The target was chemotaxis protein CheW, from the Bacteroidota/Chlorobiota group: MTQVLCLTFEVGENRYAIDANEIIEVVPLVNFTTFPKAPSYFAGRFNYRGEIVPVLDLKDLMMSFQTKMYLSTRIIVVKYETDGEIHQLGLLGEKVMDIIRIRDDELQDPGLITEETRYLGRLINLKSGVVQLITVKELIPPFVRESLFRDVKED

The starting minibinder: SDVMIRLKIKLIRYKNGGLTKEEFIEYMVEALSDYYGGNIDDDDVDFDGLIKEMKALDDLDERAVVKLVNKYVKKELQ

Structure prediction before any mutation:
């Protein structure tokens, strides 16, 4: 029976989870510098241990409302692989809750998945409520990902 | 607590081969120091004892790390 450790957190009224193997570090909220001309769901960038890391506002991406900047708001720094390179991506989480152990047989299919919500995965019904898994690789909009993965020009 | 979540994430990376034991211990000291900020002094935390016992374990797991952190960061009440 396969078990996966997941970090749970909130986005708006909903609870989500990310496979802890995708997570590099959970860090306190810091000030961002803004991206010129970037979509609103790119909250900004910050200096993460000497490297500039972009931050994705999950609430803005999912619901078109900015994440509230509470003392409990965290940046979840995750691995993001594209073009054979591993990059660092920050995700805003309004309330990082806990690390839970999920067995594969506890997961339920989400039903219909749209192109706009491809990052939404299977669910688990806990006593505390429903939690839905997020696929980090799918968080960046498909147009950008398709362009990067479909570029067959070698140079 | 928040610092324990941060430690658990790094411990997972250690267990998966993404950190050495020494790198985890360095992170743990950093995270604990940051969590207690300027509100903690050397008498409140026995880092030397904590580091020594962590190094003595053959392998680190969540139960052992939580137990040792609670042992050495908890101080007697006044």
């Amino acid at each position: 029976m396969t078990q996966v450790l997941c970090l749970t957190f909130e986005v708006g009224e909903n609870r989500y989870a990310i496979d802890a193997n995708e997570i590099i570090e959970v860090v306190p909220l810091v000030n961002f510098t803004t991206f010129p001309k970037a979509p609103s769901y790119f909250a900004g960038r910050f200096n993460y241990r000497g490297e500039i890391v972009p931050v994705l506002d999950l609430k803005d991406l999912m619901m078109s409302f900015q994440t509230k900047m509470y003392l409990s708001t965290r940046i979840i720094v995750v691995k993001y692989e594209t073009d054979g390179e591993i990059h660092q991506l920050g995700l805003l989480g309004e309330k990082v809750m806990d690390i839970i152990r999920i067995r594969d047989d506890e997961l339920q299919d989400p039903g219909l998945i749209t192109e706009e919500t491809r990052y939404l995965g299977r669910l688990i019904n806990l006593k505390s409520g429903v939690v839905q898994l997020i696929t980090v690789k799918e968080l960046i909009p498909p147009f950008v990902r398709e362009s990067l993965f479909r570029d067959v020009k070698e140079d | 607590s928040d610092v324990m979540i941060r430690l658990k994430i790094k411990l997972i990376r250690y267990k998966n081969g993404g950190l050495t034991k020494e790198e985890f211990i360095e992170y743990m000291v950093e995270a604990l120091s940051d969590y207690y900020g300027g509100n903690i002094d050397d008498d409140d935390v026995d880092f030397d004892g904590l580091i020594k016992e962590m190094k003595a374990l053959d392998d680190l797991d969540e139960r052992a790390v939580v137990k040792l952190v609670n042992k050495y960061v908890k101080k007697e009440l006044q």

Every structure and binding outcome here was computed, not measured.

The first design was p.Lys8Asn/p.Arg13Ile/p.Glu30Leu. Binder Lys8 had rested on target Ile99 and Arg13 on target Ile24, while Glu30 had formed a salt bridge with target Arg49. The predicted binding call was a large loss against the start. No reliable pose emerged, so the cause was unclear, though all three changes removed charged contact residues.

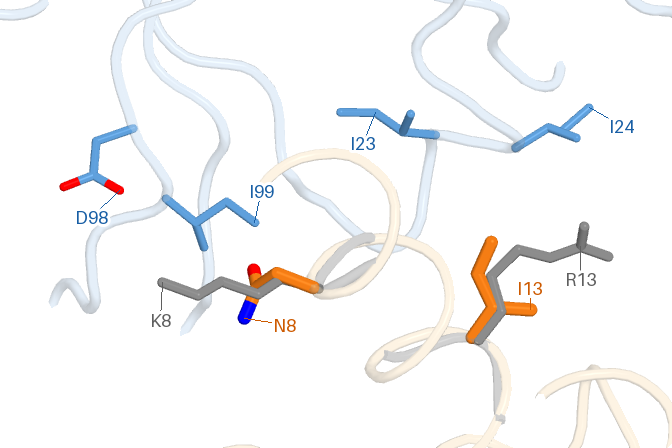
p.Arg13Ile and p.Lys8Asn, with old side chains gray, new ones orange, and target Ile24 and Ile99 among the blue residues. In every panel, a dashed line is a polar contact in that particular model; the text counts only contacts that most of the models share.

In p.Ile5Met/p.Arg13Ile/p.Glu30Asp, the old residues had touched target Val96, Ile24 and Arg49, respectively. Predicted affinity stood far below that of the start. The binder could not be placed with confidence. Both designs so far shared p.Arg13Ile, making it a suspect, but it was never tested alone.

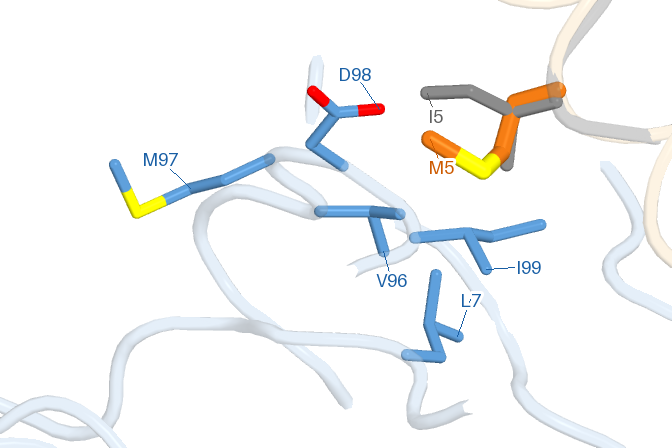
p.Ile5Met beside target Leu7 and Val96.

Next, p.Asp42Pro/p.Asp59Glu altered two binder loop residues with no steady target contact. The modelled hold became looser. Binder Lys8 gained a salt bridge to target Asp98, and Arg13 a hydrogen bond to the target's Ile24 backbone, but helix 2 lost contacts with target Glu25 and Arg49. Proline restricts the backbone and may have shifted that helix indirectly.

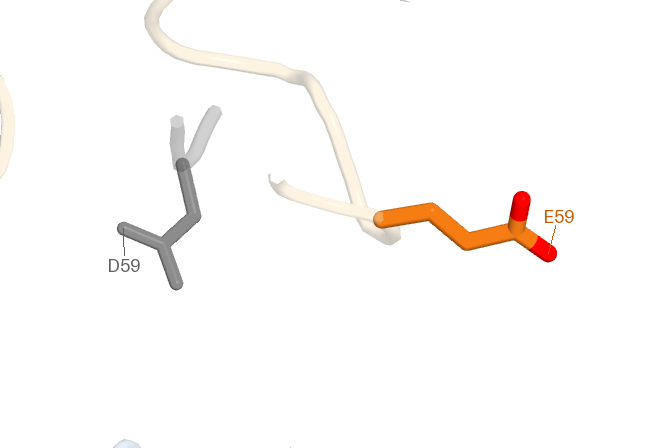
p.Asp59Glu, with no target residue near enough to draw.

With p.Arg6Ile/p.Lys10Val/p.Asn16Thr, all changes fell in helix 1. Binder Arg6 had hydrogen-bonded to the target's Val26 backbone and lain against Val26 and Pro28; Lys10 had touched target Glu25, and Asn16 had hydrogen-bonded to target Asn21. This lowered predicted affinity sharply, leaving no dependable pose. Short, beta-branched replacements probably lacked reach, and they also tend to suit helices less well.

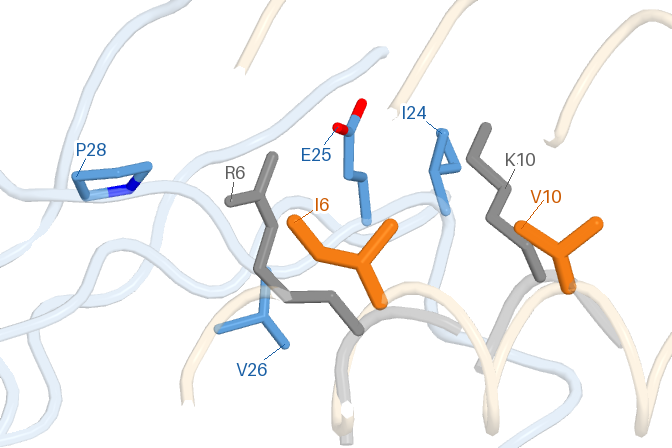
p.Arg6Ile and p.Lys10Val near target Glu25, Val26 and Pro28.

The p.Lys10Gly/p.Tyr27Asp design replaced two residues that had leaned on target Glu25, the tyrosine also hydrogen-bonding to it. As a result, computed affinity decreased steeply. No convincing complex formed. Glycine may have loosened helix 1, and aspartate may have repelled the target's glutamate.

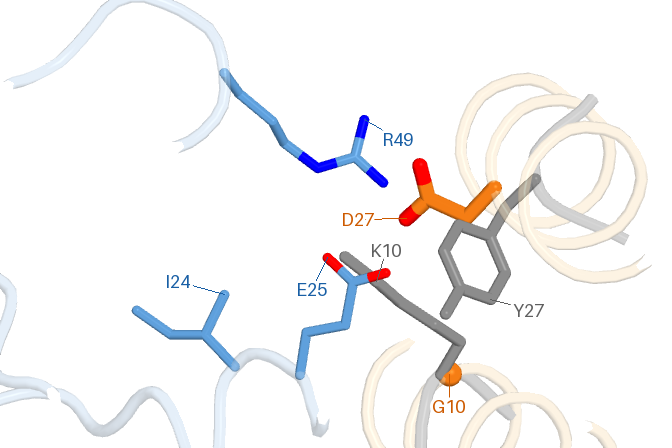
p.Tyr27Asp and p.Lys10Gly with target Glu25 and Arg49.

In p.Lys8Ser/p.Ile9Arg/p.Arg13Gln, binder Ile9 had nestled against target Ile23 and Ile99, with Lys8 on target Ile99 and Arg13 on target Ile24. The variant was expected to bind far more weakly than the start. Its placement was uncertain, but putting a charge among those isoleucines was plausibly costly.

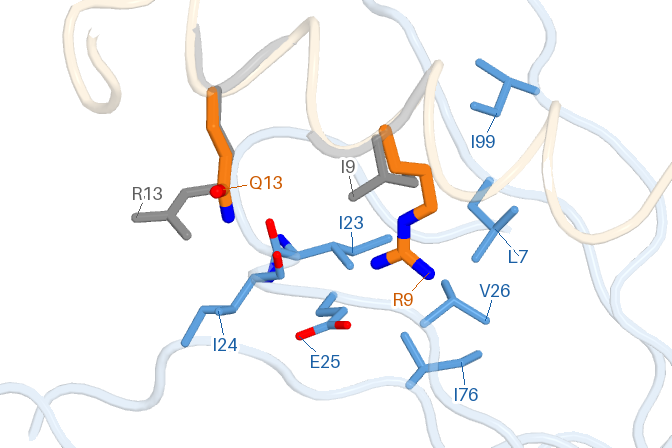
p.Ile9Arg and p.Arg13Gln facing target Ile23, Ile24 and Ile99.

On its own, p.Ile9Thr altered that same contact with target Ile23 and Ile99. The predicted call was a large loss, with no trustworthy pose. Threonine keeps isoleucine's branching but is smaller and polar, so this patch apparently needed hydrophobic bulk.

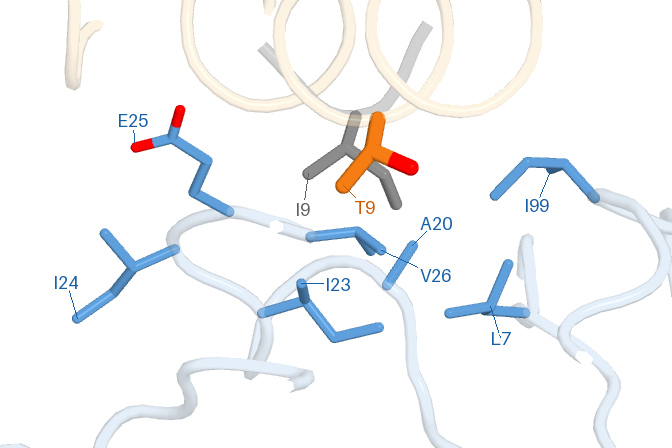
p.Ile9Thr among target Leu7, Ile23 and Ile99.

Then came p.Lys10Leu/p.Ala64Lys. Binder Lys10 had touched target Glu25, while Ala64 in helix 4 had no regular partner. Predicted affinity stood above that of the start, and both changes were carried forward. Leu10 still met target Glu25, which binder Arg6 now lay against and Tyr27 left. Arg6 also neared the like-charged target Arg49, and Arg13 hydrogen-bonded to the target's Ile24 backbone. Leucine may have steadied helix 1, though neither change was isolated.

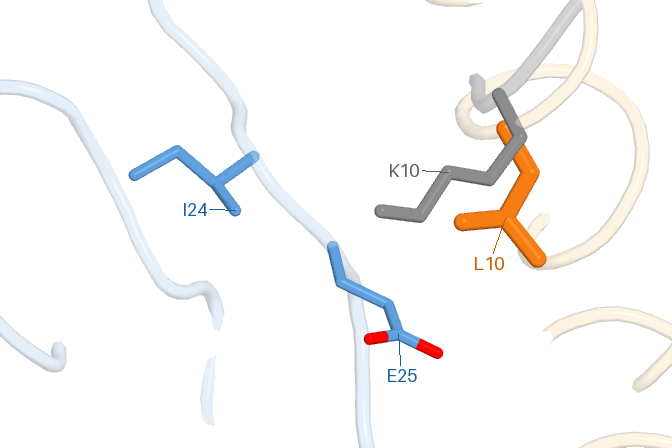
p.Lys10Leu beside target Ile24 and Glu25.

In p.Asp2Trp/p.Arg6His, binder Asp2 had paired with target Arg74, while Arg6 had a salt bridge to target Glu25 and a hydrogen bond to the Val26 backbone. The modelled hold was much looser than in the best design so far. Trp2 lay on target Pro28 and Arg74, and His6 hydrogen-bonded to target Glu25 and Val26. These contacts apparently could not replace the salt bridges.

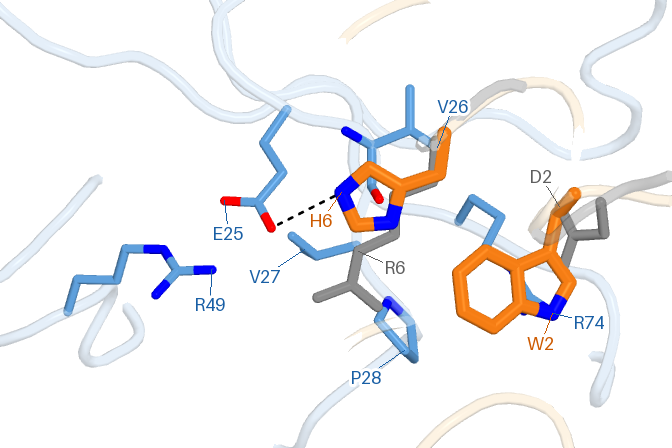
p.Arg6His and p.Asp2Trp near target Glu25, Val26, Pro28 and Arg74.

The p.Arg6Val/p.Arg13Lys design exchanged the arginines that had hydrogen-bonded to the target backbone at Val26 and Ile24. This greatly lowered predicted affinity and left the pose unresolved. Valine's side chain cannot donate a hydrogen bond and lysine lacks arginine's broad, flat head, so both anchors may have suffered.

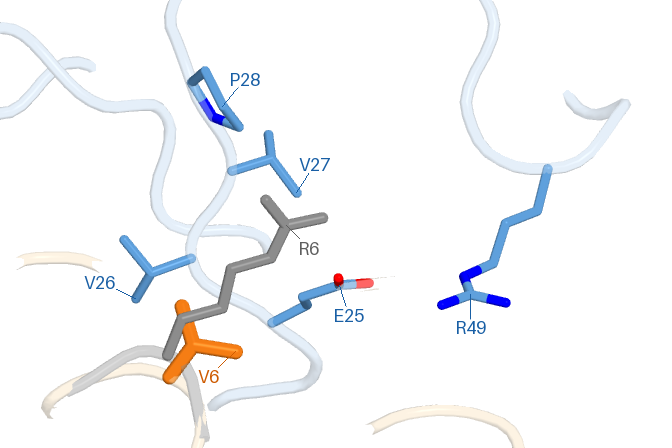
p.Arg6Val beside target Glu25 and Val26.

With p.Ile5Ala/p.Arg6Glu/p.Tyr27Lys, the affected contacts were binder Ile5 on target Val96, Arg6 on target Glu25 and Val26, and Tyr27, by now on target Arg49. As a result, computed affinity decreased greatly. There was no reliable pose to inspect, but repulsion seemed likely, with Glu6 near a target acid and Lys27 near a target base.

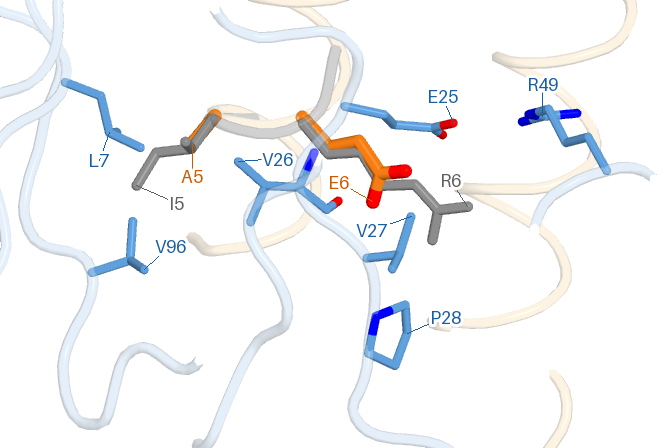
p.Arg6Glu and p.Ile5Ala with target Glu25 and Val96.

In p.Ile5Ala/p.Tyr27Ala/p.Glu30Lys, the isoleucine had touched target Val96, and both helix 2 residues had engaged target Arg49. The variant was expected to bind much more weakly than the best design so far. It found no clear placement, perhaps because the alanines removed packing surface while lysine reversed a complementary charge.

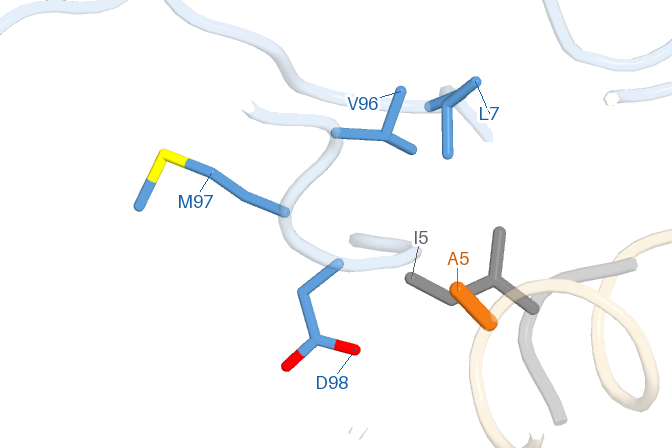
p.Ile5Ala near target Leu7 and Val96.

The p.Tyr27Asp/p.Glu30Tyr design effectively swapped the ring and the acid that had met target Arg49. The predicted call was a large loss. Binder Asp27 took over the salt bridge, but Tyr30 only grazed the target, and Arg6 and Leu10 stopped packing against target Glu25. The acid's position seemed to matter as well as its charge.

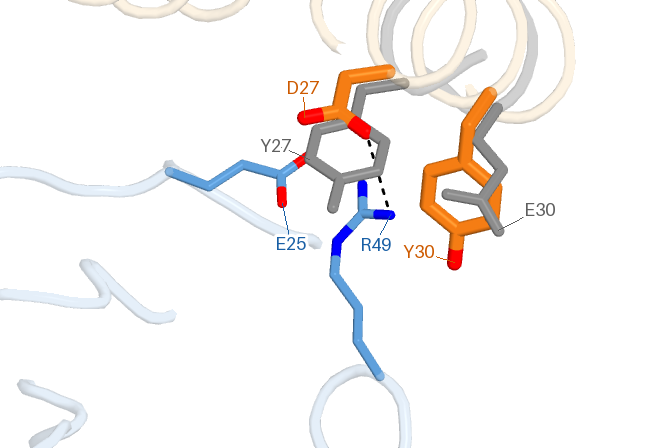
p.Tyr27Asp and p.Glu30Tyr facing target Glu25 and Arg49.

Next, p.Gly18Glu added a side chain at a binder loop position that had made no lasting contact. Predicted affinity stood above that of the best design so far, and the change was kept. Glu18 formed a salt bridge with target Lys79, the likely source of the gain.

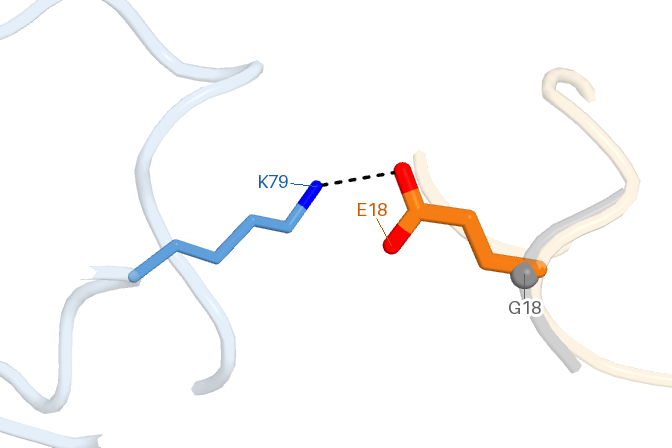
p.Gly18Glu beside target Lys79.

The change p.Lys15Asp reversed a helix 1 charge with no steady target partner. The modelled hold was about the same, and the change was not kept. Asp15 found no partner either, which probably explained the indifference.

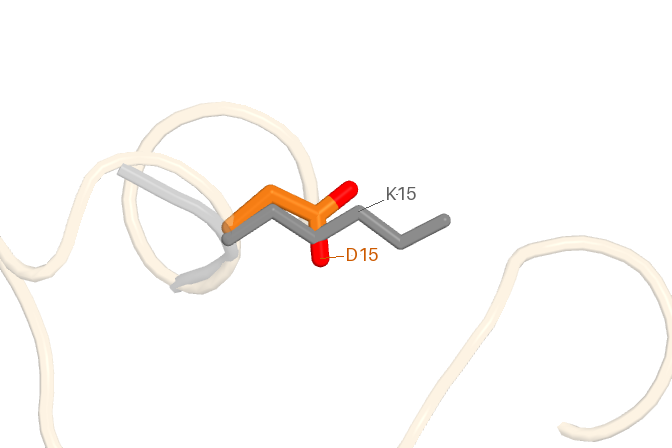
p.Lys15Asp, with no target residue within drawing range.

In p.Glu18Met/p.Tyr27Pro/p.Glu30Lys, binder Glu18 had paired with target Lys79, and the other two with target Arg49. Together the changes lowered predicted affinity severely. Both salt bridges vanished, Pro27 scarcely reached the target, and binder Arg6 shifted from target Glu25 toward Pro28. Lost charge pairing and a proline inside helix 2 could both have contributed.

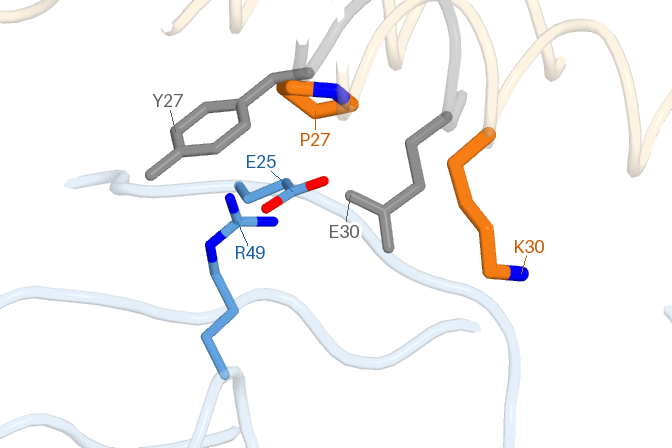
p.Tyr27Pro and p.Glu30Lys near target Glu25 and Arg49.

For p.Lys8Leu/p.Ile12Tyr/p.Glu30Tyr, the old partners were target Ile99, Leu5 and Arg49, respectively. As a result of the changes, computed affinity decreased sharply. Leu8 and Tyr12 kept those partners, and Tyr12 also reached target Ala20 and hydrogen-bonded to Asn21, but Tyr30 merely brushed target Arg49. The missing salt bridge was a plausible cause, although tyrosine might also have been too bulky at position 12.

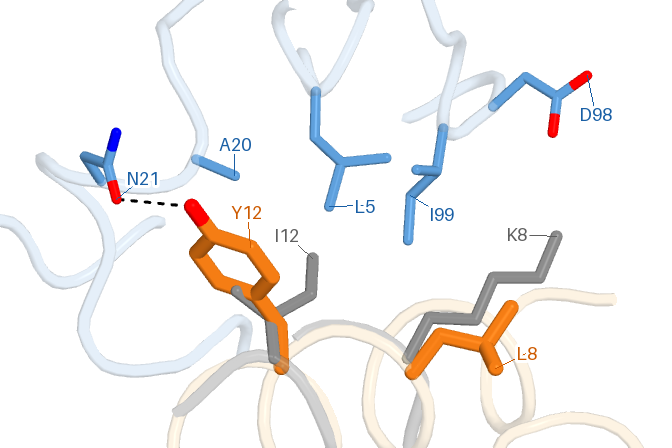
p.Ile12Tyr and p.Lys8Leu with target Leu5, Asn21 and Ile99.

In p.Lys8Phe/p.Tyr14Leu/p.Ile25Lys, only binder Lys8 had a steady contact, with target Ile99. The variant was expected to bind more strongly than the best design so far, and all three changes were carried forward. Phe8 covered target Leu5 as well as Ile99. The binder's Leu60 backbone hydrogen-bonded to target Arg101, while its Glu62 approached the like-charged target Asp98. Broader hydrophobic coverage may have helped, though the other two changes, still without contacts, could have acted indirectly.

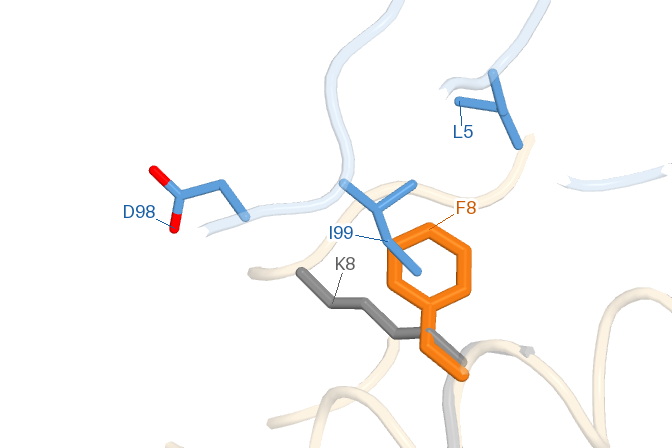
p.Lys8Phe beside target Leu5, Asp98 and Ile99.

The p.Ile5Val/p.Phe8His/p.Ile12Leu design reworked one face of helix 1, where Ile5 had touched target Val96, Phe8 target Leu5 and Ile99, and Ile12 target Leu5. The predicted call was a gain, and the changes were kept. Val5 met target Leu7, Val96, Asp98 and Ile99, His8 retained target Ile99, and Leu12 retained target Leu5. Binder Arg6 traded target Glu25 for the Val26 backbone and Pro28. Smaller side chains may have let the helix settle closer, but no single change could be credited.

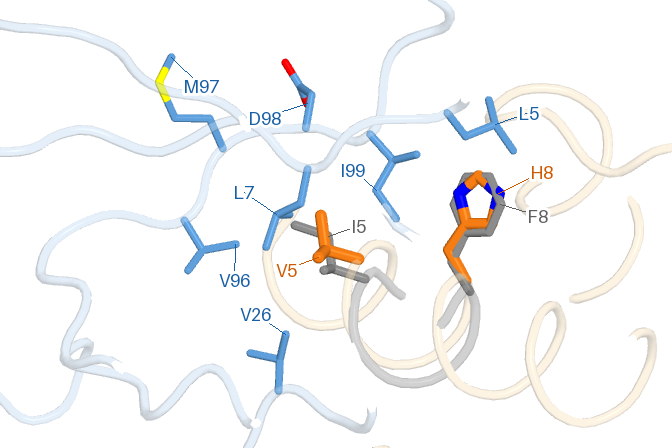
p.Ile5Val and p.Phe8His among target Leu7, Val96 and Ile99.

That design was the best overall, predicted to bind far better than the start: SDVMVRLHILLLRLKNGELTKEEFKEYMVEALSDYYGGNIDDDDVDFDGLIKEMKALDDLDERKVVKLVNKYVKKELQ

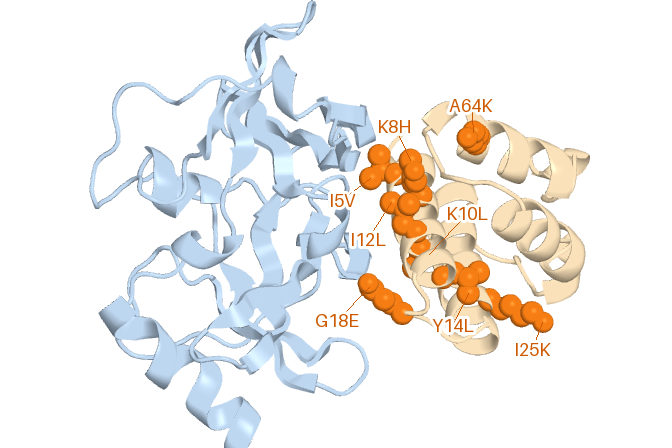
The whole final complex, with the target pale blue, the binder pale orange and side chains differing from the start as orange spheres.

Overall, the predictions favored a helix laying compact, mostly hydrophobic side chains over target Leu5, Leu7, Ile23, Val96 and Ile99. On the binder that meant Val5, Leu12, a ring such as histidine or phenylalanine at position 8, and Ile9, the only one tested alone. Beside them, binder Arg6 and Arg13 reached the target backbone at Val26 and Ile24, and Leu10 rested on target Glu25.

Around that core, the predictions favored binder acids facing target bases: Asp2 with Arg74, Glu18 with Lys79, Asp59 with Arg101, and Glu30 with Arg49, which binder Tyr27 also touched. They disfavored a polar residue at binder position 9, and every design that replaced Asp2, Arg6, Arg13, Tyr27 or Glu30, although those replacements always came with other changes.